# Tuning a nanobody against the flavoprotein NrdI

Our starting design is a nanobody modelled against NrdI, a flavoprotein from Lactobacillales. Every structure and binding effect here is computed; none was measured in a laboratory.

Target: MTTLRILYTSISGNTKEFVESLQAYAAKEHKIDTDLPLIDLTEISDVTPDHEETTPYFAFVPTYLSSSNGIKNGDDELLTEALGEYISYKDNRKFCLGVIGSGDPLYEDQYVLTARQYSEKFGFPVLADYEQGGNDKDVARIYLTLRSAAEKQSK

Starting nanobody: QVQLQESGGGLVAAGGSLRLSCAASGNIFSTLYFGWYRQAPGKERELVASIGKNGFSNYADSVKGRFTISRDNAKNTVYLAMASLKPEDTAVYYCAARRPGGPYRFIRNPKAYAYWGQGTQVTVSS

Modelled complex:
């Protein structure tokens, strides 16, 4: 196992910053022990062409509930449709090992809603969550979670 | 440039099933995202289900497990299969379409949808 693959979507930039911190953390760990995997990042947006995935990956999605566009708060989430569409393309869903979600605990029942919806729709587990933009402890914890999930699939 | 026409509405007993169809005109069907909305008397129009170009679908909590949205790109048609119908499902059902990305990025916001059908009545008797 040499590389953990992450497909992500980012609304406010918080998810992008977090996965970049994960990537930097993985690079540091790899220098200490070359058996520890690197991280490859791919941002999925509405301009990303559909491609068939043939190797395992993880999905990172934020939950972003919009009150900023004049819509009723709590009922609408900002769209992560680009990543959901990408995962729906051909057999891409079967290569996803799981989803990692971010959320705001002030959302209560809607905490990490998008990740939970992905898990229900596609059948892969929610592997981890973190609050808002996360912190260094979240980075270390989630790197271990991703490694553990990838090792289970490589049997 | 895109015209939508619903069909399949009608009167049905509670517990029954209906299948709505939305025929779309134009040459961009395969690039569009679709939604089914419904509006009961005195209520705001609400999203029931949505589907993207690759089949990524979303449902209102009130219809999960009972309704299924699907699309057939060869027939330029979107479907809403409705099962286990309840009197509270009584409404005019509208087919709507949008392009991905646009200035309205919330799937529940009806302003995100540029094209609308005229609606079909579904009435569920108790």
């Amino acid at each position: 196992m040499t590389t953990l693959r992450i497909l992500y979507t980012s609304i406010s930039g918080n998810t992008k910053e977090f996965v970049e911190s994960l990537q930097a953390y993985a690079a540091k760990e790899h220098k200490i022990d070359t058996d520890l995997p690197l991280i490859d990042l791919t941002e999925i947006s509405d301009v990303t062409p559909d491609h068939e995935e043939t190797t395992p990956y993880f999905a990172f999605v934020p939950t972003y509930l919009s009150s900023s566009n004049g819509i009723k708060n709590g009922d609408d989430e900002l769209l992560t449709e680009a990543l959901g569409e990408y995962i729906s393309y051909k057999d891409n869903r079967k290569f996803c090992l799981g989803v990692i979600g971010s959320g705001d605990p002030l959302y209560e029942d809607q905490y990490v809603l998008t990740a939970r919806q992905y898990s229900e729709k596609f059948g892969f587990p929610v592997l981890a969550d973190y609050e808002q933009g996360g912190n260094d402890k979240d980075v270390a914890r989630i790197y271990l979670t991703l490694r553990s999930a990838a090792e289970k699939q490589s049997k | 440039q895109v015209q939508l026409q619903e069909s399949g509405g009608g009167l049905v007993a509670a517990g029954g099933s209906l299948r709505l169809s939305c025929a779309a005109s134009g040459n961009i069907f395969s690039t569009l995202y679709f939604g089914w909305y419904r509006q009961a008397p005195g209520k705001e129009r609400e999203l029931v289900a949505s589907i993207g170009k690759n089949g990524f679908s979303n449902y209102a909590d009130s219809v999960k497990g009972r309704f299924t949205i699907s699309r057939d790109n060869a027939k330029n048609t979107v479907y809403l299969a409705m099962a286990s119908l309840k009197p509270e499902d009584t409404a005019v059902y509208y087919c709507a379409a949008r392009r991905p990305g646009g200035p309205y990025r919330f799937i529940r916001n009806p302003k995100a949808y540029a094209y609308w059908g005229q609606g079909t009545q579904v009435t569920v008797s108790s």

Numbering runs sequentially along each chain, not by an antibody scheme. The nanobody's CDR2 loop sits against target helices, with K53, N54 and F56 gathered around target E85. Y33 in CDR1 and R98 in CDR3 meet target E81, while CDR3 residues 106 to 108 lie along the target from D75 to L79.

## 1. G52→A

Nanobody G52, in CDR2, only grazes target E85. Would an alanine mutant bind better or worse than the starting design?

Far worse, by prediction, so glycine stays. No reliable pose emerges, but there may be no room for even a methyl group so near E85.

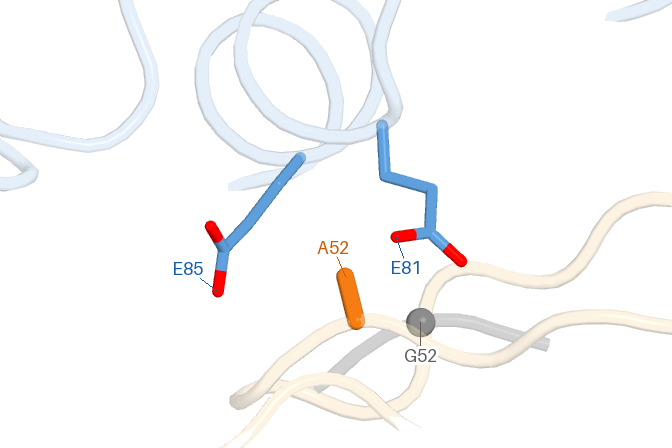
G52→A near target E81 and E85, with the old residue gray, the new one orange and target residues blue. Only one of the repeated predictions is pictured each time, with dashes for its possible hydrogen bonds; the description keeps to bonds found in a majority of the models.

## 2. R105→H and R108→S

In CDR3, R105 brushes target L79, while R108 forms a salt bridge with target D76 and a hydrogen bond to the D75 backbone. Is a mutant with histidine and serine here worth pursuing?

Yes, it is predicted to bind better and becomes the best design so far. H105 rests against L79 and bonds backbone to backbone with target L78; S108 hydrogen-bonds to D76. A closer fit along this loop may outweigh the lost salt bridge, though neither substitution can claim the gain alone.

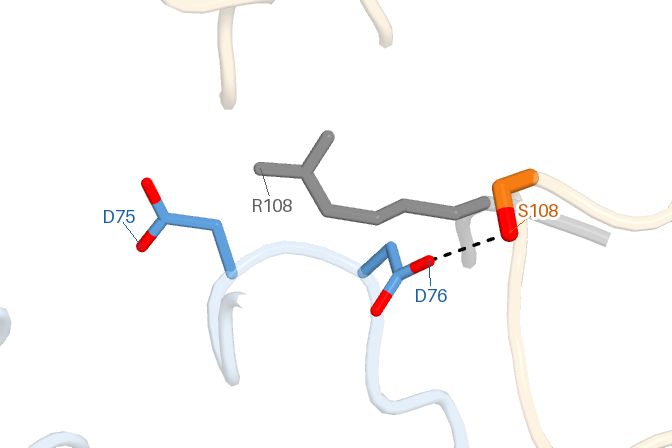
R108→S beside target D75 and D76.

## 3. G52→S

Return to nanobody G52, at the edge of target E85. Is binding enhanced by serine, which offers a hydroxyl?

No, predicted binding is greatly diminished, and we keep glycine. As with alanine, no dependable pose appears, suggesting that the trouble lies in having a side chain at all.

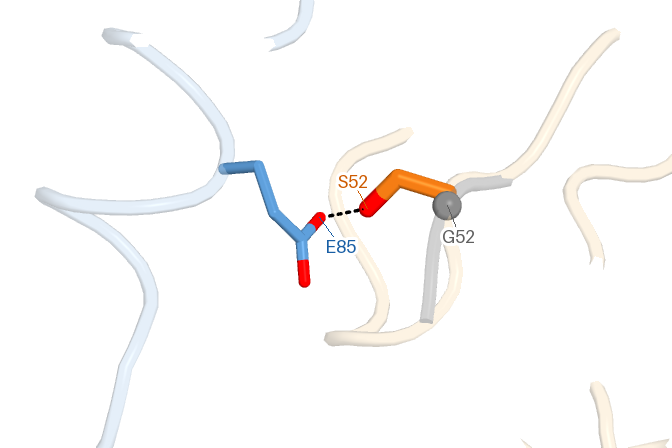
G52→S beside target E85.

## 4. N58→R

N58, in CDR2, hydrogen-bonds to target K121. Does arginine improve recognition of the target?

No, modelled recognition worsens, so N58 remains. R58 bonds to the backbone of target E77 instead. Its length and positive charge plausibly make it a poor neighbour for the lysine.

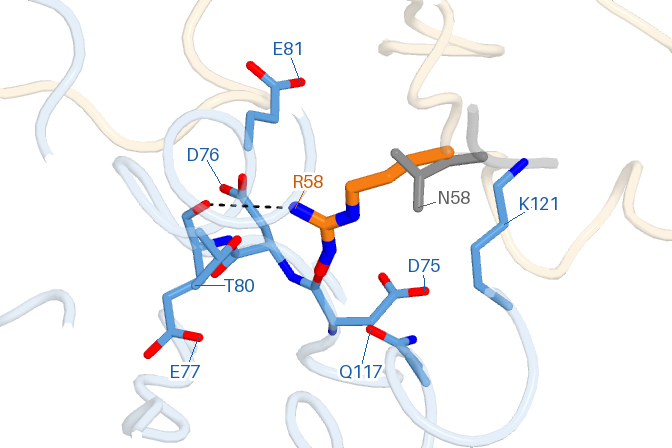
N58→R among target residues including E77, E81 and K121.

## 5. S108→N

Nanobody S108 lies against target D76 and hydrogen-bonds to it. Does asparagine raise, lower or preserve binding?

It roughly preserves predicted binding, and serine is retained. N108 still touches D76 but lacks the hydrogen bond, which suggests that this bond contributes little.

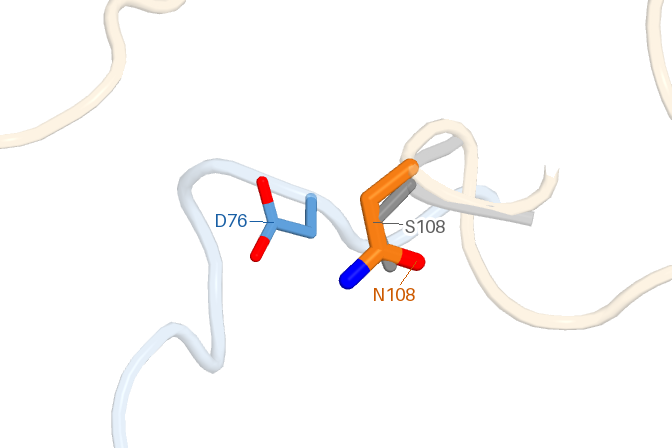
S108→N beside target D76.

## 6. K53→R and F56→N

In CDR2, K53 forms a salt bridge with target D50, and F56 nestles among target E81, G84, E85, Y118, K121 and F122. Would this mutant bind better or worse than the best design so far?

The prediction is far worse, and both substitutions are dropped. R53 keeps the salt bridge. N56 hydrogen-bonds to K121 but retains only G84 from the ring's packing. Poorer filling of this partly aromatic patch is the likelier cause, though the two changes come together.

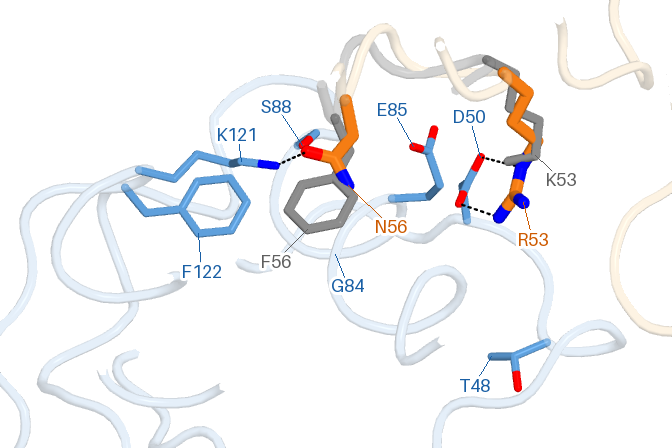
K53→R and F56→N with target residues including D50, E85, K121 and F122.

## 7. G55→L

Nanobody G55 lightly touches target E85 and S88. Is leucine worth pursuing here?

No, it is expected to bind worse, so we leave it behind. L55 merely skims E85, the pose shifts, and nanobody N58 loses its bond to target K121. The loop may depend on glycine's small size or backbone freedom.

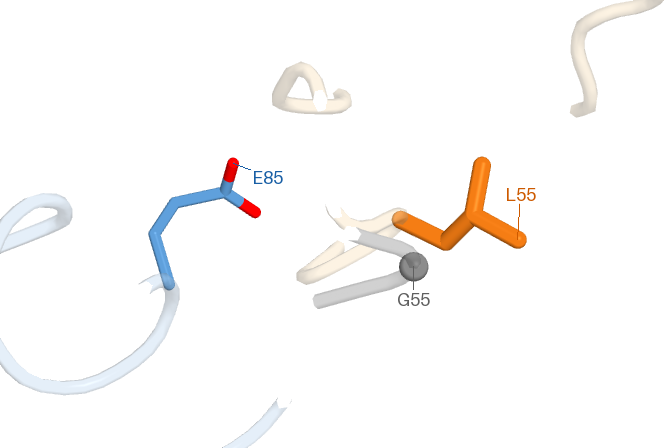
G55→L beside target E85.

## 8. K53→R and N54→H

Nanobody K53 pairs with target D50. Its neighbour N54 hydrogen-bonds to D50 and the target's E85 backbone, and rests against S88 and Y89. Is binding enhanced by arginine and histidine?

No, computed binding is diminished, and neither is kept. R53 preserves the lysine's contacts, while H54 still bonds to D50 but no longer to the E85 backbone. That missing link may explain the decline, although we cannot clear arginine of a share.

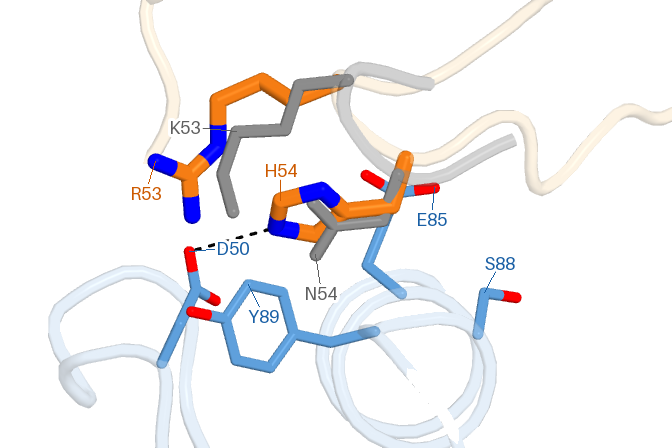
K53→R and N54→H with target D50, E85, S88 and Y89.

## 9. N54→R

Now change only nanobody N54, which bridges target D50 and E85. Does a positively charged arginine improve recognition of these acidic residues?

No, predicted recognition worsens sharply, and asparagine stays. There is no trustworthy pose to inspect. Together with the histidine mutant, this hints that a compact amide fits where larger side chains cannot.

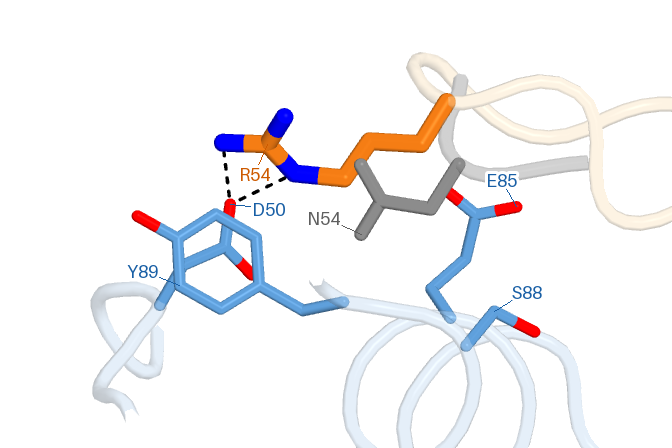
N54→R with target D50, E85, S88 and Y89.

## 10. Y33→S

Y33, in CDR1, leans on target E81 and E85. Does shrinking it to serine raise, lower or preserve binding?

It raises predicted binding, giving a new best design so far. S33 hydrogen-bonds to E81, and the nanobody resettles: R98 gains a salt bridge with target D46, P100 meets D46 too, and N58 reaches target L79. Meanwhile F106 leaves target S66, and S108 loses its bond to D76. Removing the bulky ring probably allows a better overall seating.

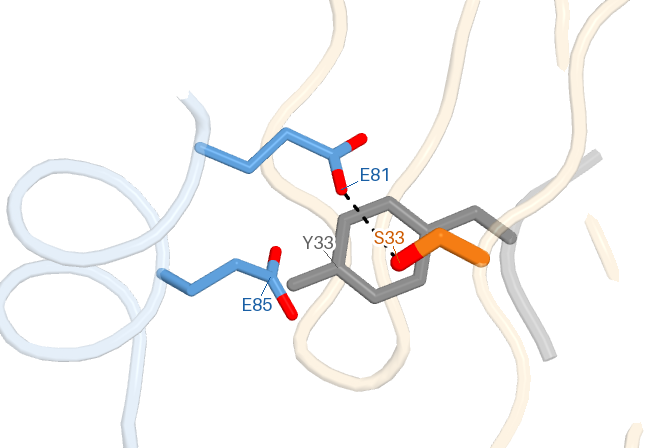
Y33→S beside target E81 and E85.

## 11. R98→D and I107→M

In CDR3, R98 now forms salt bridges with target D46 and E81. I107 touches target L79 and E81, and its backbone bonds to that of L79. Would aspartate and methionine bind better or worse?

Far worse, according to the computation, and both are discarded. No credible pose is found. Putting a negative charge between two acidic residues is the natural suspect, but methionine may contribute.

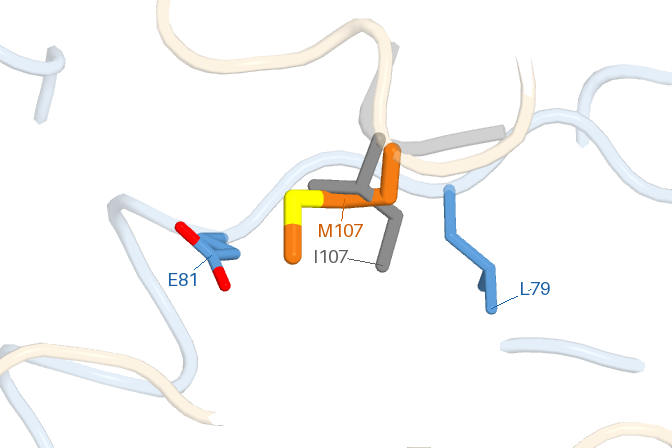
I107→M, laid onto the earlier design's pose, with target L79 and E81.

## 12. F56→L and F106→W

Nanobody F56 fills the helical patch around target G84, Y118 and F122, while F106 contacts target Y64, L78 and T80. Is it worth pursuing leucine at the first and tryptophan at the second?

No, the mutant is predicted to bind far worse, so both phenylalanines remain. L56 packs against only G84 and F122, and W106 moves to target S66. The pose shifts, parting nanobody R98 from D46 and I107 from L79. Leucine may be too small, tryptophan too large, or both.

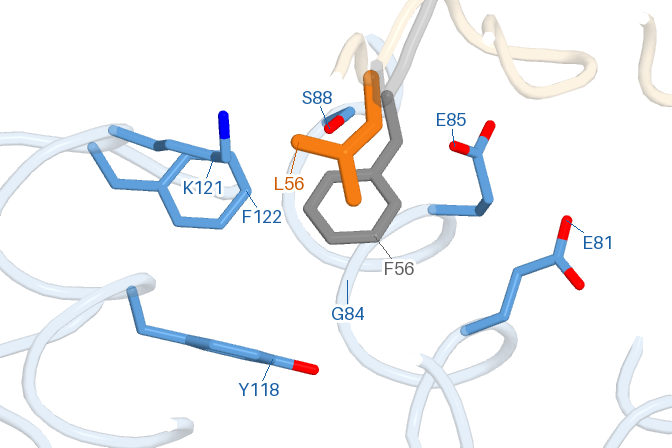
F56→L with target residues including G84, Y118 and F122.

## 13. F56→L and S57→A

Next to nanobody F56 in its helical patch, S57 makes glancing contact with target K121. Is binding enhanced by leucine at 56 with alanine at 57?

No, modelled binding falls steeply, and we drop the pair. A57 gains a backbone hydrogen bond to K121, but L56 packs against G84 alone. In CDR3, F106 loses target T80 and I107 its backbone bond to L79. Leucine is common to this mutant and the previous one, which points toward the missing ring.

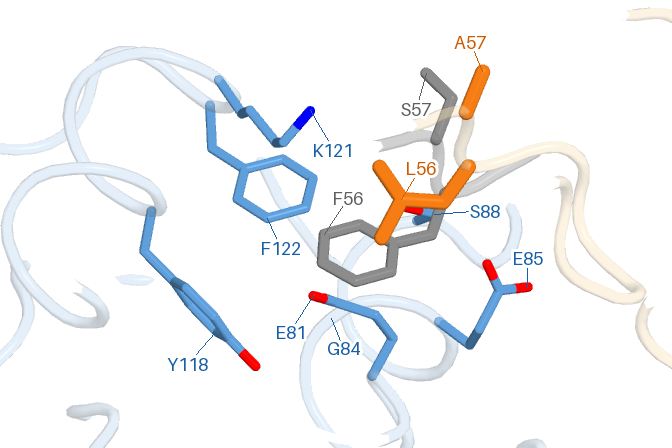
F56→L and S57→A with target residues including G84, E85 and K121.

## 14. S57→D and S108→T

Nanobody S57 just reaches target K121, and S108 now only brushes target E77 and L78. Do aspartate and threonine improve recognition?

Yes, predicted recognition improves, and this becomes the best design so far. D57 makes a salt bridge and a backbone hydrogen bond with K121. T108 lies against target L79 and bonds to its backbone. Nanobody G55 also gains a backbone bond to E85, although framework D61 approaches the like-charged target E77. Both charge pairing and threonine's extra methyl could help; we cannot separate them.

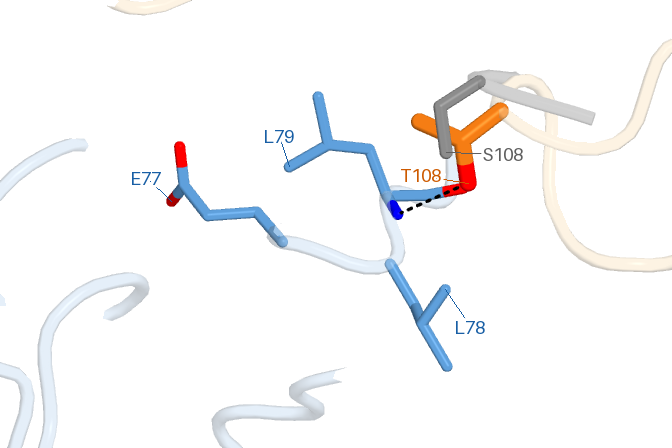
S108→T beside target E77, L78 and L79.

## 15. G55→P and F106→K

Nanobody G55 bonds through its backbone to target E85, and F106 now sits among target I11, Y64, L78, L79 and T80. Do proline and lysine raise, lower or preserve binding?

They lower predicted binding greatly and are set aside. Without a reliable pose, we can only infer why: proline has no backbone NH to offer E85, and lysine brings charge to a largely hydrophobic patch.

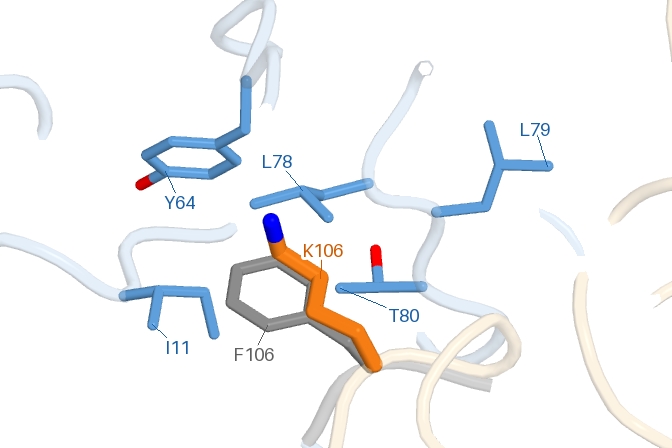
F106→K, laid onto the earlier design's pose, with target I11, Y64, L78, L79 and T80.

## 16. F56→N and F106→V

Nanobody F56 covers the target's helical patch, and F106 the loop patch around Y64 and L78. Would these smaller side chains bind better or worse than the best design so far?

Far worse, in the prediction, so neither is adopted. N56 bonds to K121 but loses Y118 and F122, and V106 touches only L78. Nanobody N58 and T108 gain hydrogen bonds, while D57 loses its salt bridge and G55 its bond to E85. The new polar contacts apparently cannot replace broad aromatic packing.

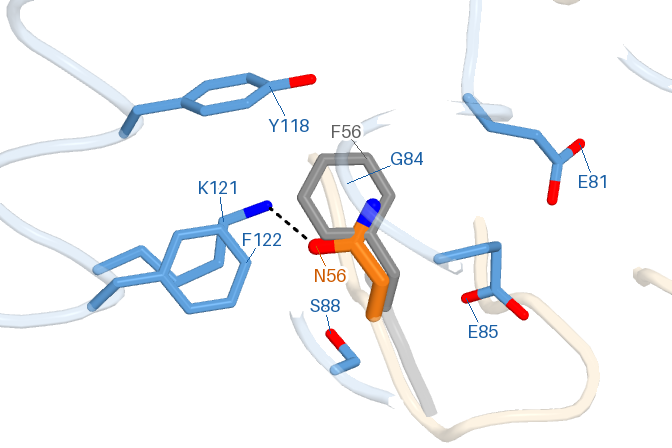
F56→N with target residues including E85, Y118, K121 and F122.

## What this target wants

The best design overall carries Y33→S, S57→D, R105→H and R108→T. It has a confidently modelled interface and is predicted to bind far better than the start.

Final nanobody: QVQLQESGGGLVAAGGSLRLSCAASGNIFSTLSFGWYRQAPGKERELVASIGKNGFDNYADSVKGRFTISRDNAKNTVYLAMASLKPEDTAVYYCAARRPGGPYHFITNPKAYAYWGQGTQVTVSS

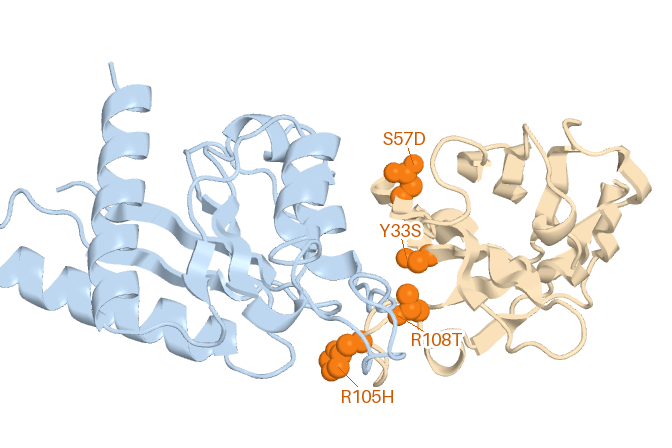
The final complex, with the target pale blue, the nanobody pale orange and side chains that differ from the start as orange spheres.

The predictions favor two phenylalanine anchors: F56 against the target's helices, and F106 among target I11, Y64 and L78. Every mutant replacing either fares far worse, though each carries a second substitution. Around target E85, they favor a compact CDR2 with G52, N54 and G55.

They also favor complementary charges, with nanobody K53 facing target D50, D57 facing K121, and R98 between D46 and E81. A small hydroxyl side chain suits position 33, and I107 and T108 hold target L79 through packing and bonds to its backbone.

What they discourage is adding side chains at 52 or 55, enlarging 54, placing arginine at 58 and, probably, reversing the charge at 98 or trading an aromatic ring for a hydrogen bond.